The target is a STAS domain-containing protein from Flavobacteriaceae.

Target sequence: MAFQIKKNDGILNVHGALNSENTQNLKQHFKTFLSEVDGIILSLENVTTMEPFSALSLEQIYLDFVRSNRVIRIIGRENRDIAGVMKTTKTSYILSDDRI

Starting minibinder: NNKEKLTMKDVKKLAKALEKGKYGLSEKEHKNILDQLKDNVATFARAQELGFSKETVEQIEAQAIASFSKEEQKKLLSILEQLQ

Co-folded model of the target and the binder:
Amino acid sequence: MAFQIKKNDGILNVHGALNSENTQNLKQHFKTFLSEVDGIILSLENVTTMEPFSALSLEQIYLDFVRSNRVIRIIGRENRDIAGVMKTTKTSYILSDDRI
Amino acid sequence: NNKEKLTMKDVKKLAKALEKGKYGLSEKEHKNILDQLKDNVATFARAQELGFSKETVEQIEAQAIASFSKEEQKKLLSILEQLQ
Repeated sequence: MAFQIKKNDGILNVHGALNSENTQNLKQHFKTFLSEVDGIILSLENVTTMEPFSALSLEQIYLDFVRSNRVIRIIGRENRDIAGVMKTTKTSYILSDDRI
Repeated sequence: NNKEKLTMKDVKKLAKALEKGKYGLSEKEHKNILDQLKDNVATFARAQELGFSKETVEQIEAQAIASFSKEEQKKLLSILEQLQ
């Protein structure tokens, strides 16, 4: 429904539509967290839509973590609402296998 | 107005300019906007590398510009005019 970021048990849960404007807000949160923690878990399981720009932006965040030797896990492999856009943008590889 | 809408060419020019000067932006505004300009340049370059259709690339360009607030876009257009 409405865009929200909820922190629960060390997991950042994103709810609602990811678009250009709130993706920038999400990036700001990550830059803050990166300076304070060694790793982060981001859940996209409750994302209802995603713009191609947002998918590419998440890929950049993922690569920044990897290049900085920081741990990031992005959960959302079972979310059918984002699978199409992430396949089209070739960003599905950043998603973790969260079932195991 | 001479220019009503930013393009990715403008974003690249603005990123280079803001690395060299603040153009009346506060220190916080300058850092945030410059970081966002650089991020948008990298994201757009990735989109072009993937070889999407012209229509899809134009959509991603529009979305990258929309990531700036209306107020930020107006400030960036003003700065761009100073660079002309």

Every structure and every change in binding described here comes from computation, not from measurement.

The first mutant pairs N32K with Q36I in the binder's second helix, and it is classed as affinity-neutral by prediction. Ile36 rests against the target's Gln24 just as Gln36 does, which suggests that a polar tip is optional there. Lys32 gives up the faint contact between Asn32 and the target's Gln28, and binder Ser67 loses touch with the target's Phe53. The starting design remains the reference, the best design so far and the base for the next mutant.

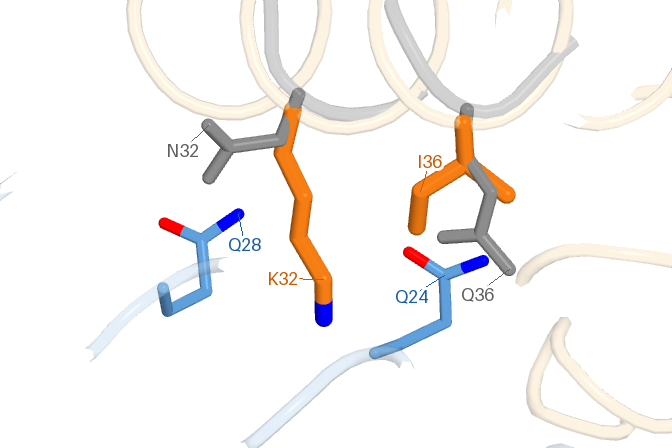
Q36I and N32K near the target's Gln24 and Gln28, with old side chains in gray, new ones in orange and target residues in blue. Throughout, dashed lines are the polar contacts of just the one model drawn; a bond that most other predictions lack is treated as absent in the text.

In the Q63L mutant, the binder's predicted hold on the target is much weaker. Gln63, in the binder's third helix, makes a backbone hydrogen bond with the target's Ser20, lies against Glu51 and Phe53, and hydrogen-bonds to the backbone of Phe53. With leucine, no reliable bound arrangement emerges. Leucine is similar in size but has no amide, so losing the side-chain hydrogen bond is a plausible cause.

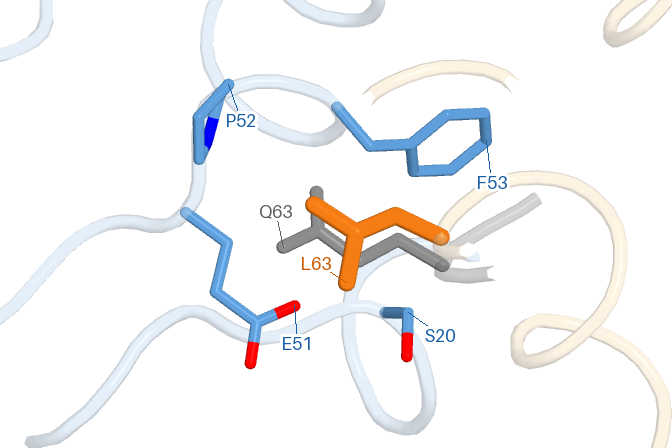
Q63L beside the target's Ser20, Glu51, Pro52 and Phe53.

With R46F and S67I, the computed interface is likely far worse than that of the reference. Binder Arg46, in the second helix, forms a salt bridge with the target's Glu59, while Ser67, in the third, nestles against the target's Ser20 and Phe53. Phenylalanine removes the charge and isoleucine adds branched bulk. The mutant cannot be placed with confidence, and either edit could be responsible.

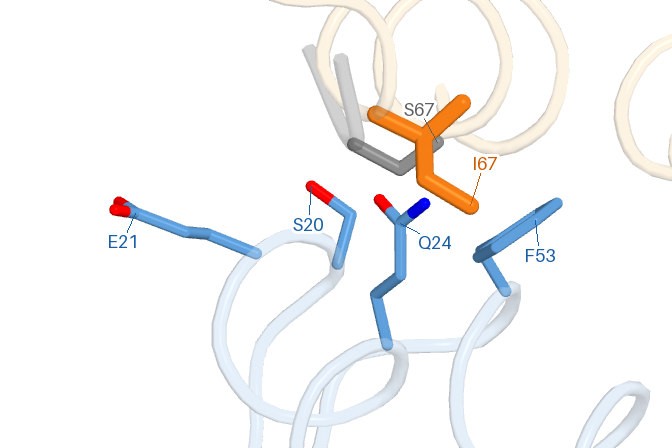
S67I with the target's Ser20, Glu21, Gln24 and Phe53.

The mutant carrying Q63N and A64M is predicted to be strongly affinity-reducing, and its binding mode is uncertain. Asparagine keeps the amide of binder Gln63 but holds it on a shorter stem. Next door, Ala64 sits against the target's Phe53, where a long methionine may not fit. This pair alone cannot separate lost reach from added crowding.

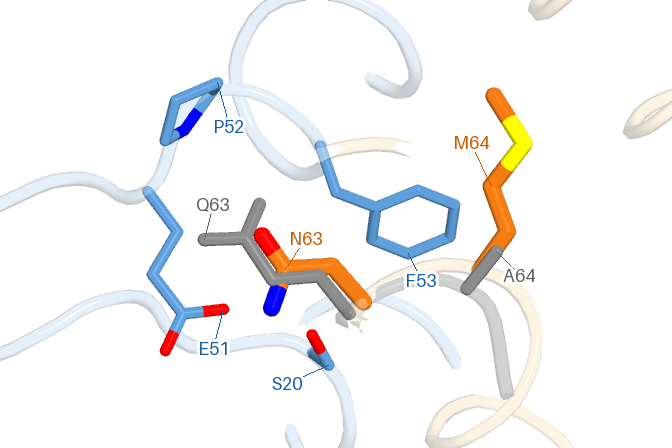
Q63N and A64M next to the target's Ser20, Glu51, Pro52 and Phe53.

With N40G and A66Y, the modelled grip on the target is far looser, and no dependable complex appears. Binder Asn40 leans on the target's Phe53 from the second helix. Glycine takes that side chain away and also tends to destabilize helices. Ala66, in the third helix, only grazes the target's Ser20 and Glu21, and tyrosine puts a large ring at that margin.

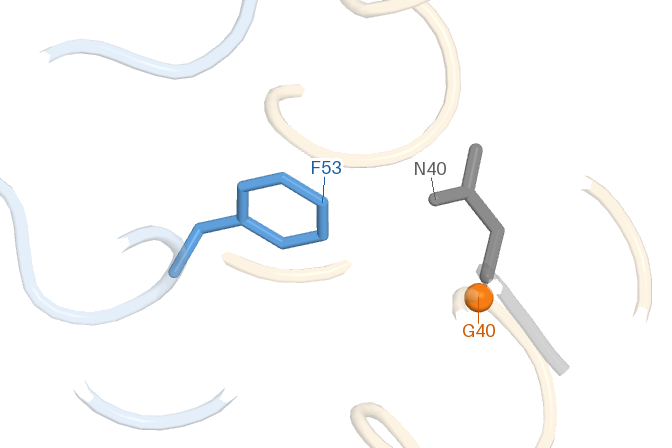
N40G and the target's Phe53.

For K5H, the predicted interface is likely about equal to the reference's. Position 5 lies in a loop near the binder's N-terminus, and neither lysine nor histidine makes a lasting contact with the target, so the result is unsurprising. The edit is not carried forward.

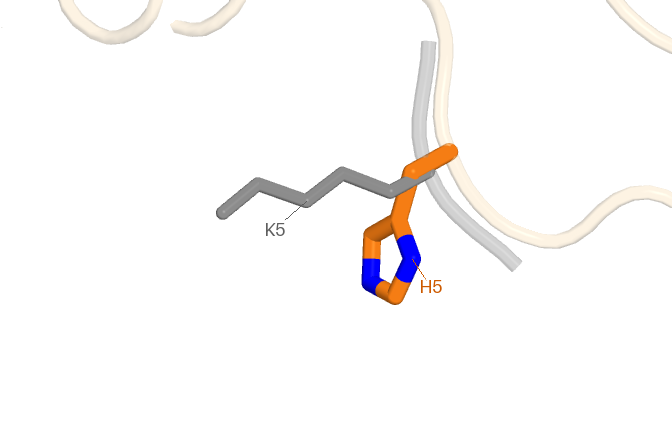
K5H, with no target residue close enough to be drawn.

The mutant combining R46A and A66Y is classed as sharply affinity-reducing in the prediction, with no trustworthy placement on the target. Alanine suits a helix but cannot replace the salt bridge from binder Arg46 to the target's Glu59. Tyr66 also appears in an earlier mutant with a large predicted loss, so it remains a suspect alongside the missing charge.

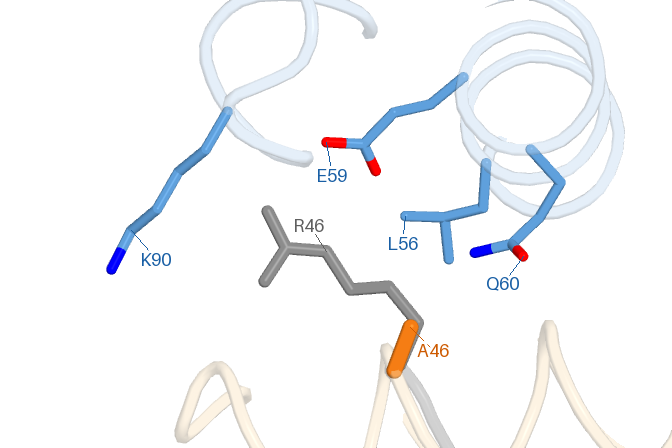
R46A among the target's Leu56, Glu59, Gln60 and Lys90.

With Q63N alone, the binder's expected hold is weaker, and the bound arrangement is again unclear. An amide by itself seems insufficient: one methylene shorter, it may not reach the backbone of the target's Phe53 while the binder stays seated by Ser20. The loss is smaller than with Q63N and A64M together, which suggests that Met64 adds a penalty of its own.

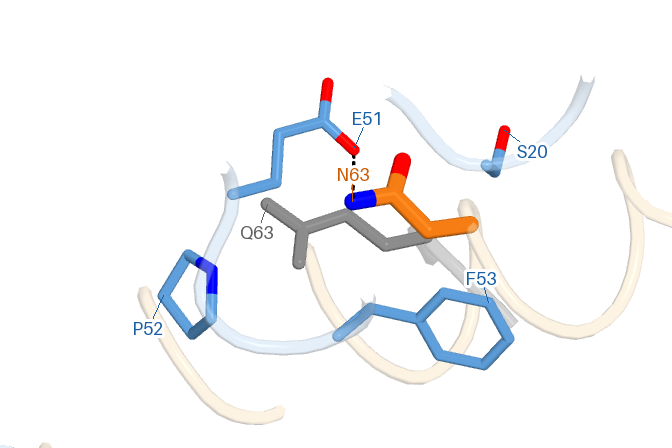
Q63N alongside the target's Ser20, Glu51, Pro52 and Phe53.

The interface computed for N40V with S67D is likely much poorer than the reference's. Both original binder residues touch the target's Phe53, and Ser67 also meets Ser20. Valine branches close to the backbone, which is awkward in a helix, and aspartate brings a charge beside an aromatic ring. Either could do harm, but the modelled complex is too uncertain to show how.

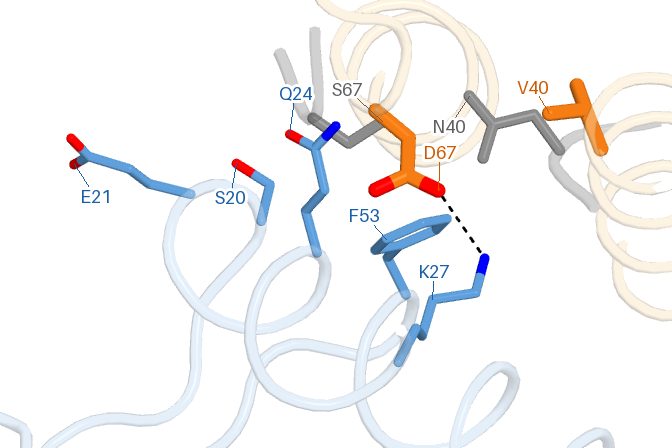
S67D and N40V facing the target's Ser20, Glu21, Gln24, Lys27 and Phe53.

The mutant with L50Q and Q63L falls in the strongly affinity-reducing class by prediction and has no well-defined docking position. Binder Leu50, in the second helix, lies against the target's Thr89 and Lys90, and glutamine makes that spot more polar. Because Q63L causes a large predicted loss unaided, we learn little about position 50.

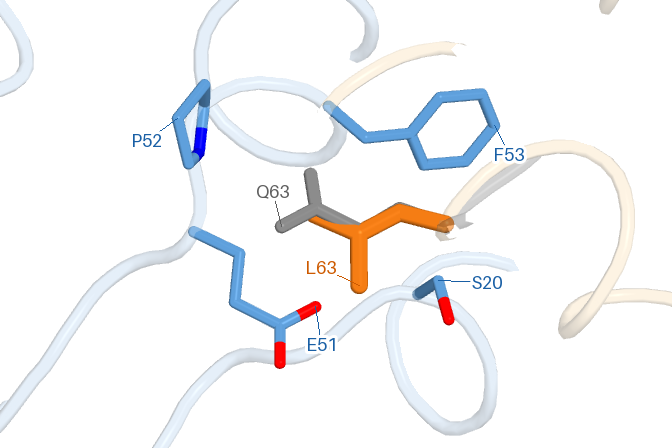
Q63L near the target's Ser20, Glu51, Pro52 and Phe53.

In the N40F and A64L mutant, predicted binding is far weaker. Binder Asn40 and Ala64 meet the target's Phe53 from different helices, and both edits add hydrophobic bulk. That might sound ideal around an aromatic ring, yet no convincing complex forms. One reading is that the cradle for Phe53 has little room to spare.

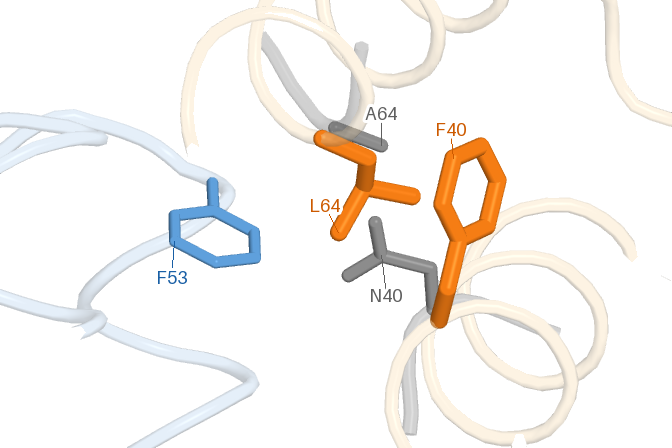
A64L and N40F around the target's Phe53.

For L18F, the predicted interface is likely better than that of the reference. Position 18 is in the binder's first helix, and neither leucine nor phenylalanine has a steady contact with the target. The contacts therefore don't explain the gain, though the ring might alter packing within the binder. This mutant becomes the reference.

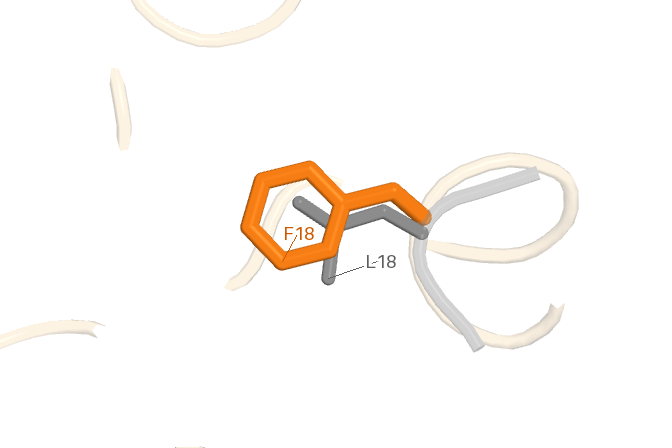
L18F, which has no target residue near enough to show.

The mutant pairing D39Q with R46M is computed to be heavily affinity-reducing, and its position on the target is unresolved. In the reference, binder Asp39 forms a salt bridge with the target's Lys27, and Arg46 forms one with Glu59. Both replacements are neutral, so the second helix loses the charges behind both pairings at once. Their separate costs are unknown.

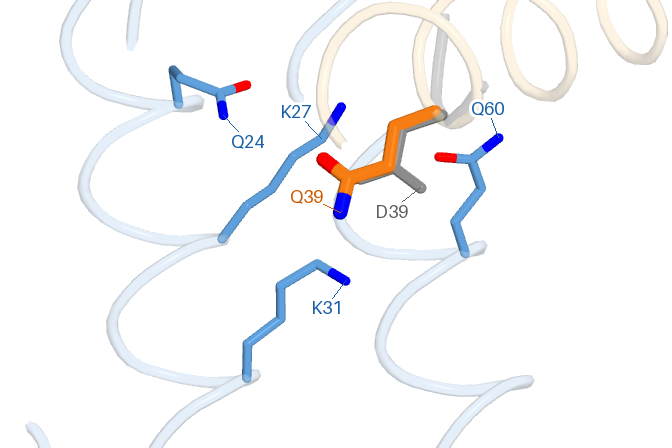
D39Q with the target's Gln24, Lys27, Lys31 and Gln60.

With N32Q and F44Y, both in the second helix, the binder's predicted hold is stronger. Gln32 brushes the target's Gln28 as lightly as Asn32 does, and position 44 makes no persistent target contact with either ring. Glutamine generally favors helices more than asparagine, but the contacts offer no explanation and neither edit is tested alone. Both join L18F in the new reference.

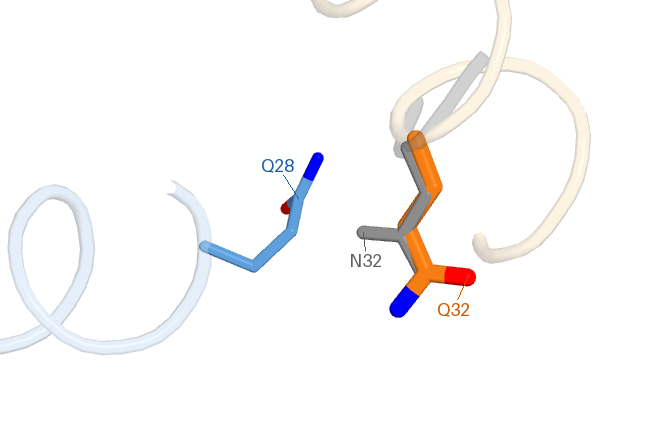
N32Q beside the target's Gln28.

The modelled interface for D39E with Q63W is likely far inferior to the reference's, with no credible bound structure. Binder Asp39 now bridges to both Lys27 and Lys31 of the target, and glutamate keeps the charge while extending its reach. Tryptophan replaces the amide of Gln63 with a bulky double ring. Earlier results at position 63 make it the likelier culprit, though D39E is not cleared.

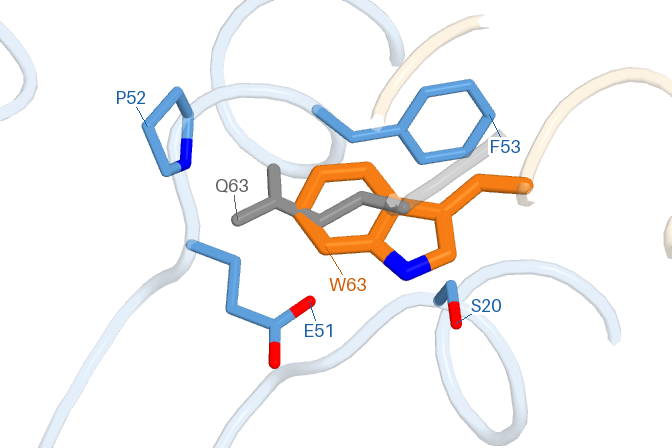
Q63W by the target's Ser20, Glu51, Pro52 and Phe53.

The mutant with F52L and I60V is predicted to be strongly affinity-enhancing. In the loop between the binder's second and third helices, Leu52 keeps the contacts Phe52 makes with the target's Leu56, Thr89 and Lys90. In the third helix, Val60 retains those of Ile60 with the target's Pro52 and Leu56, and adds Phe53. Both edits trim a hydrophobic side chain, perhaps letting the surfaces settle closer together. The credit belongs to the pair, and both enter the reference.

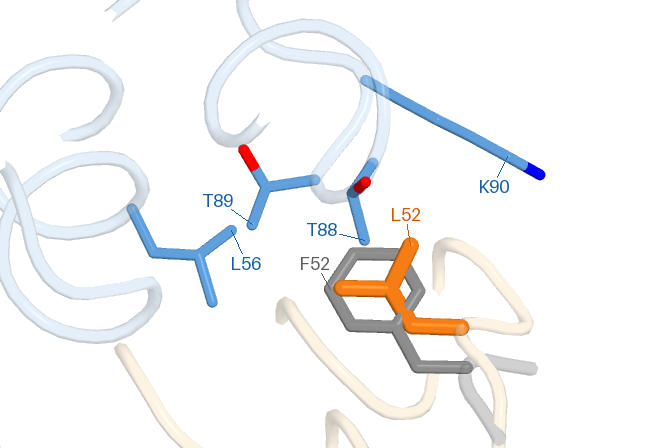
F52L against the target's Leu56, Thr88, Thr89 and Lys90.

In the R46G mutant, the computed hold on the target is much weaker. The salt bridge to the target's Glu59 disappears, and binder Gly46 makes no stable contact in its place. This single edit shows that the arginine matters to the prediction, although glycine may also loosen the helix.

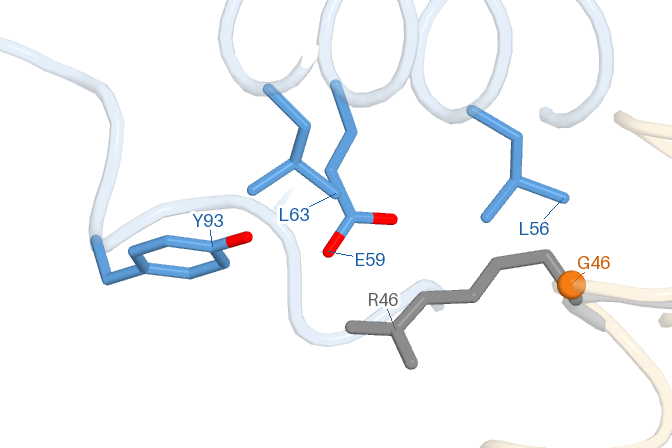
R46G near the target's Leu56, Glu59, Leu63 and Tyr93.

With R46Y and L52M, the predicted interface is likely far worse than the reference's. Binder Tyr46 lies against the target's Leu56 and Glu59 and hydrogen-bonds to Glu59, but it cannot form a salt bridge. Met52 keeps the target's Leu56 and Thr89 while losing Lys90, and binder Val60 slips off the target's Phe53. A neutral hydrogen bond may be a poor substitute for the charge pair, though the lost packing could matter too.

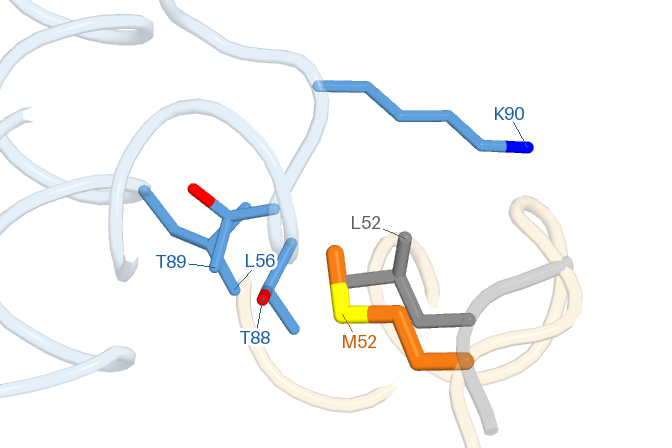
L52M with the target's Leu56, Thr88, Thr89 and Lys90.

The best design overall carries L18F, N32Q, F44Y, F52L and I60V. Its modelled interface is confident, and it is predicted to bind far better than the starting design.

Final sequence: NNKEKLTMKDVKKLAKAFEKGKYGLSEKEHKQILDQLKDNVATYARAQELGLSKETVEQVEAQAIASFSKEEQKKLLSILEQLQ

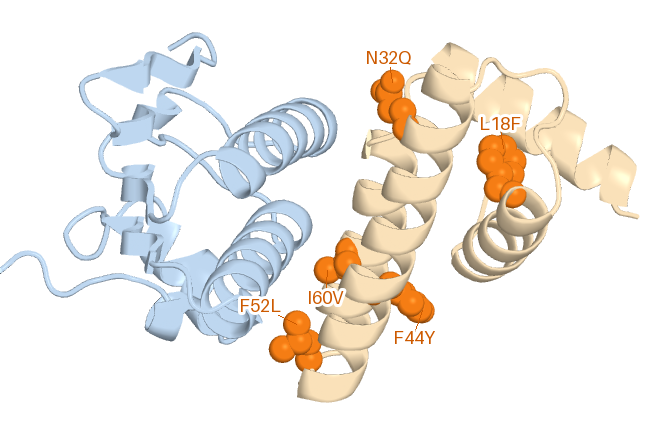
The final complex, with the target in pale blue, the binder in pale orange and the side chains that differ from the start as orange spheres.

For this target, the predictions favor a close, modestly sized cradle around its Phe53, built from binder Asn40, Thr43, Val60, Gln63, Ala64 and Ser67. Position 63 does best as glutamine, apparently needing both the amide and its reach. Leu52 and Val60 are favored as a pair over the larger originals, covering the target's Pro52, Leu56, Thr89 and Lys90, while binder Leu50 adds a backbone hydrogen bond with Lys90.

The favored charges are a positive Arg46 opposite the target's Glu59 and, on less direct evidence, a negative Asp39 opposite its Lys27. Binder position 36, against the target's Gln24, appears to accept glutamine or isoleucine. Phe18 is worth keeping, as is the Gln32 and Tyr44 pair, although contacts don't account for their predicted gains.

The predictions argue against replacing Gln63 or removing the charge at position 46. They also discourage extra bulk at binder positions 40, 64, 66 and 67, with the caveat that those changes are only ever tested in pairs.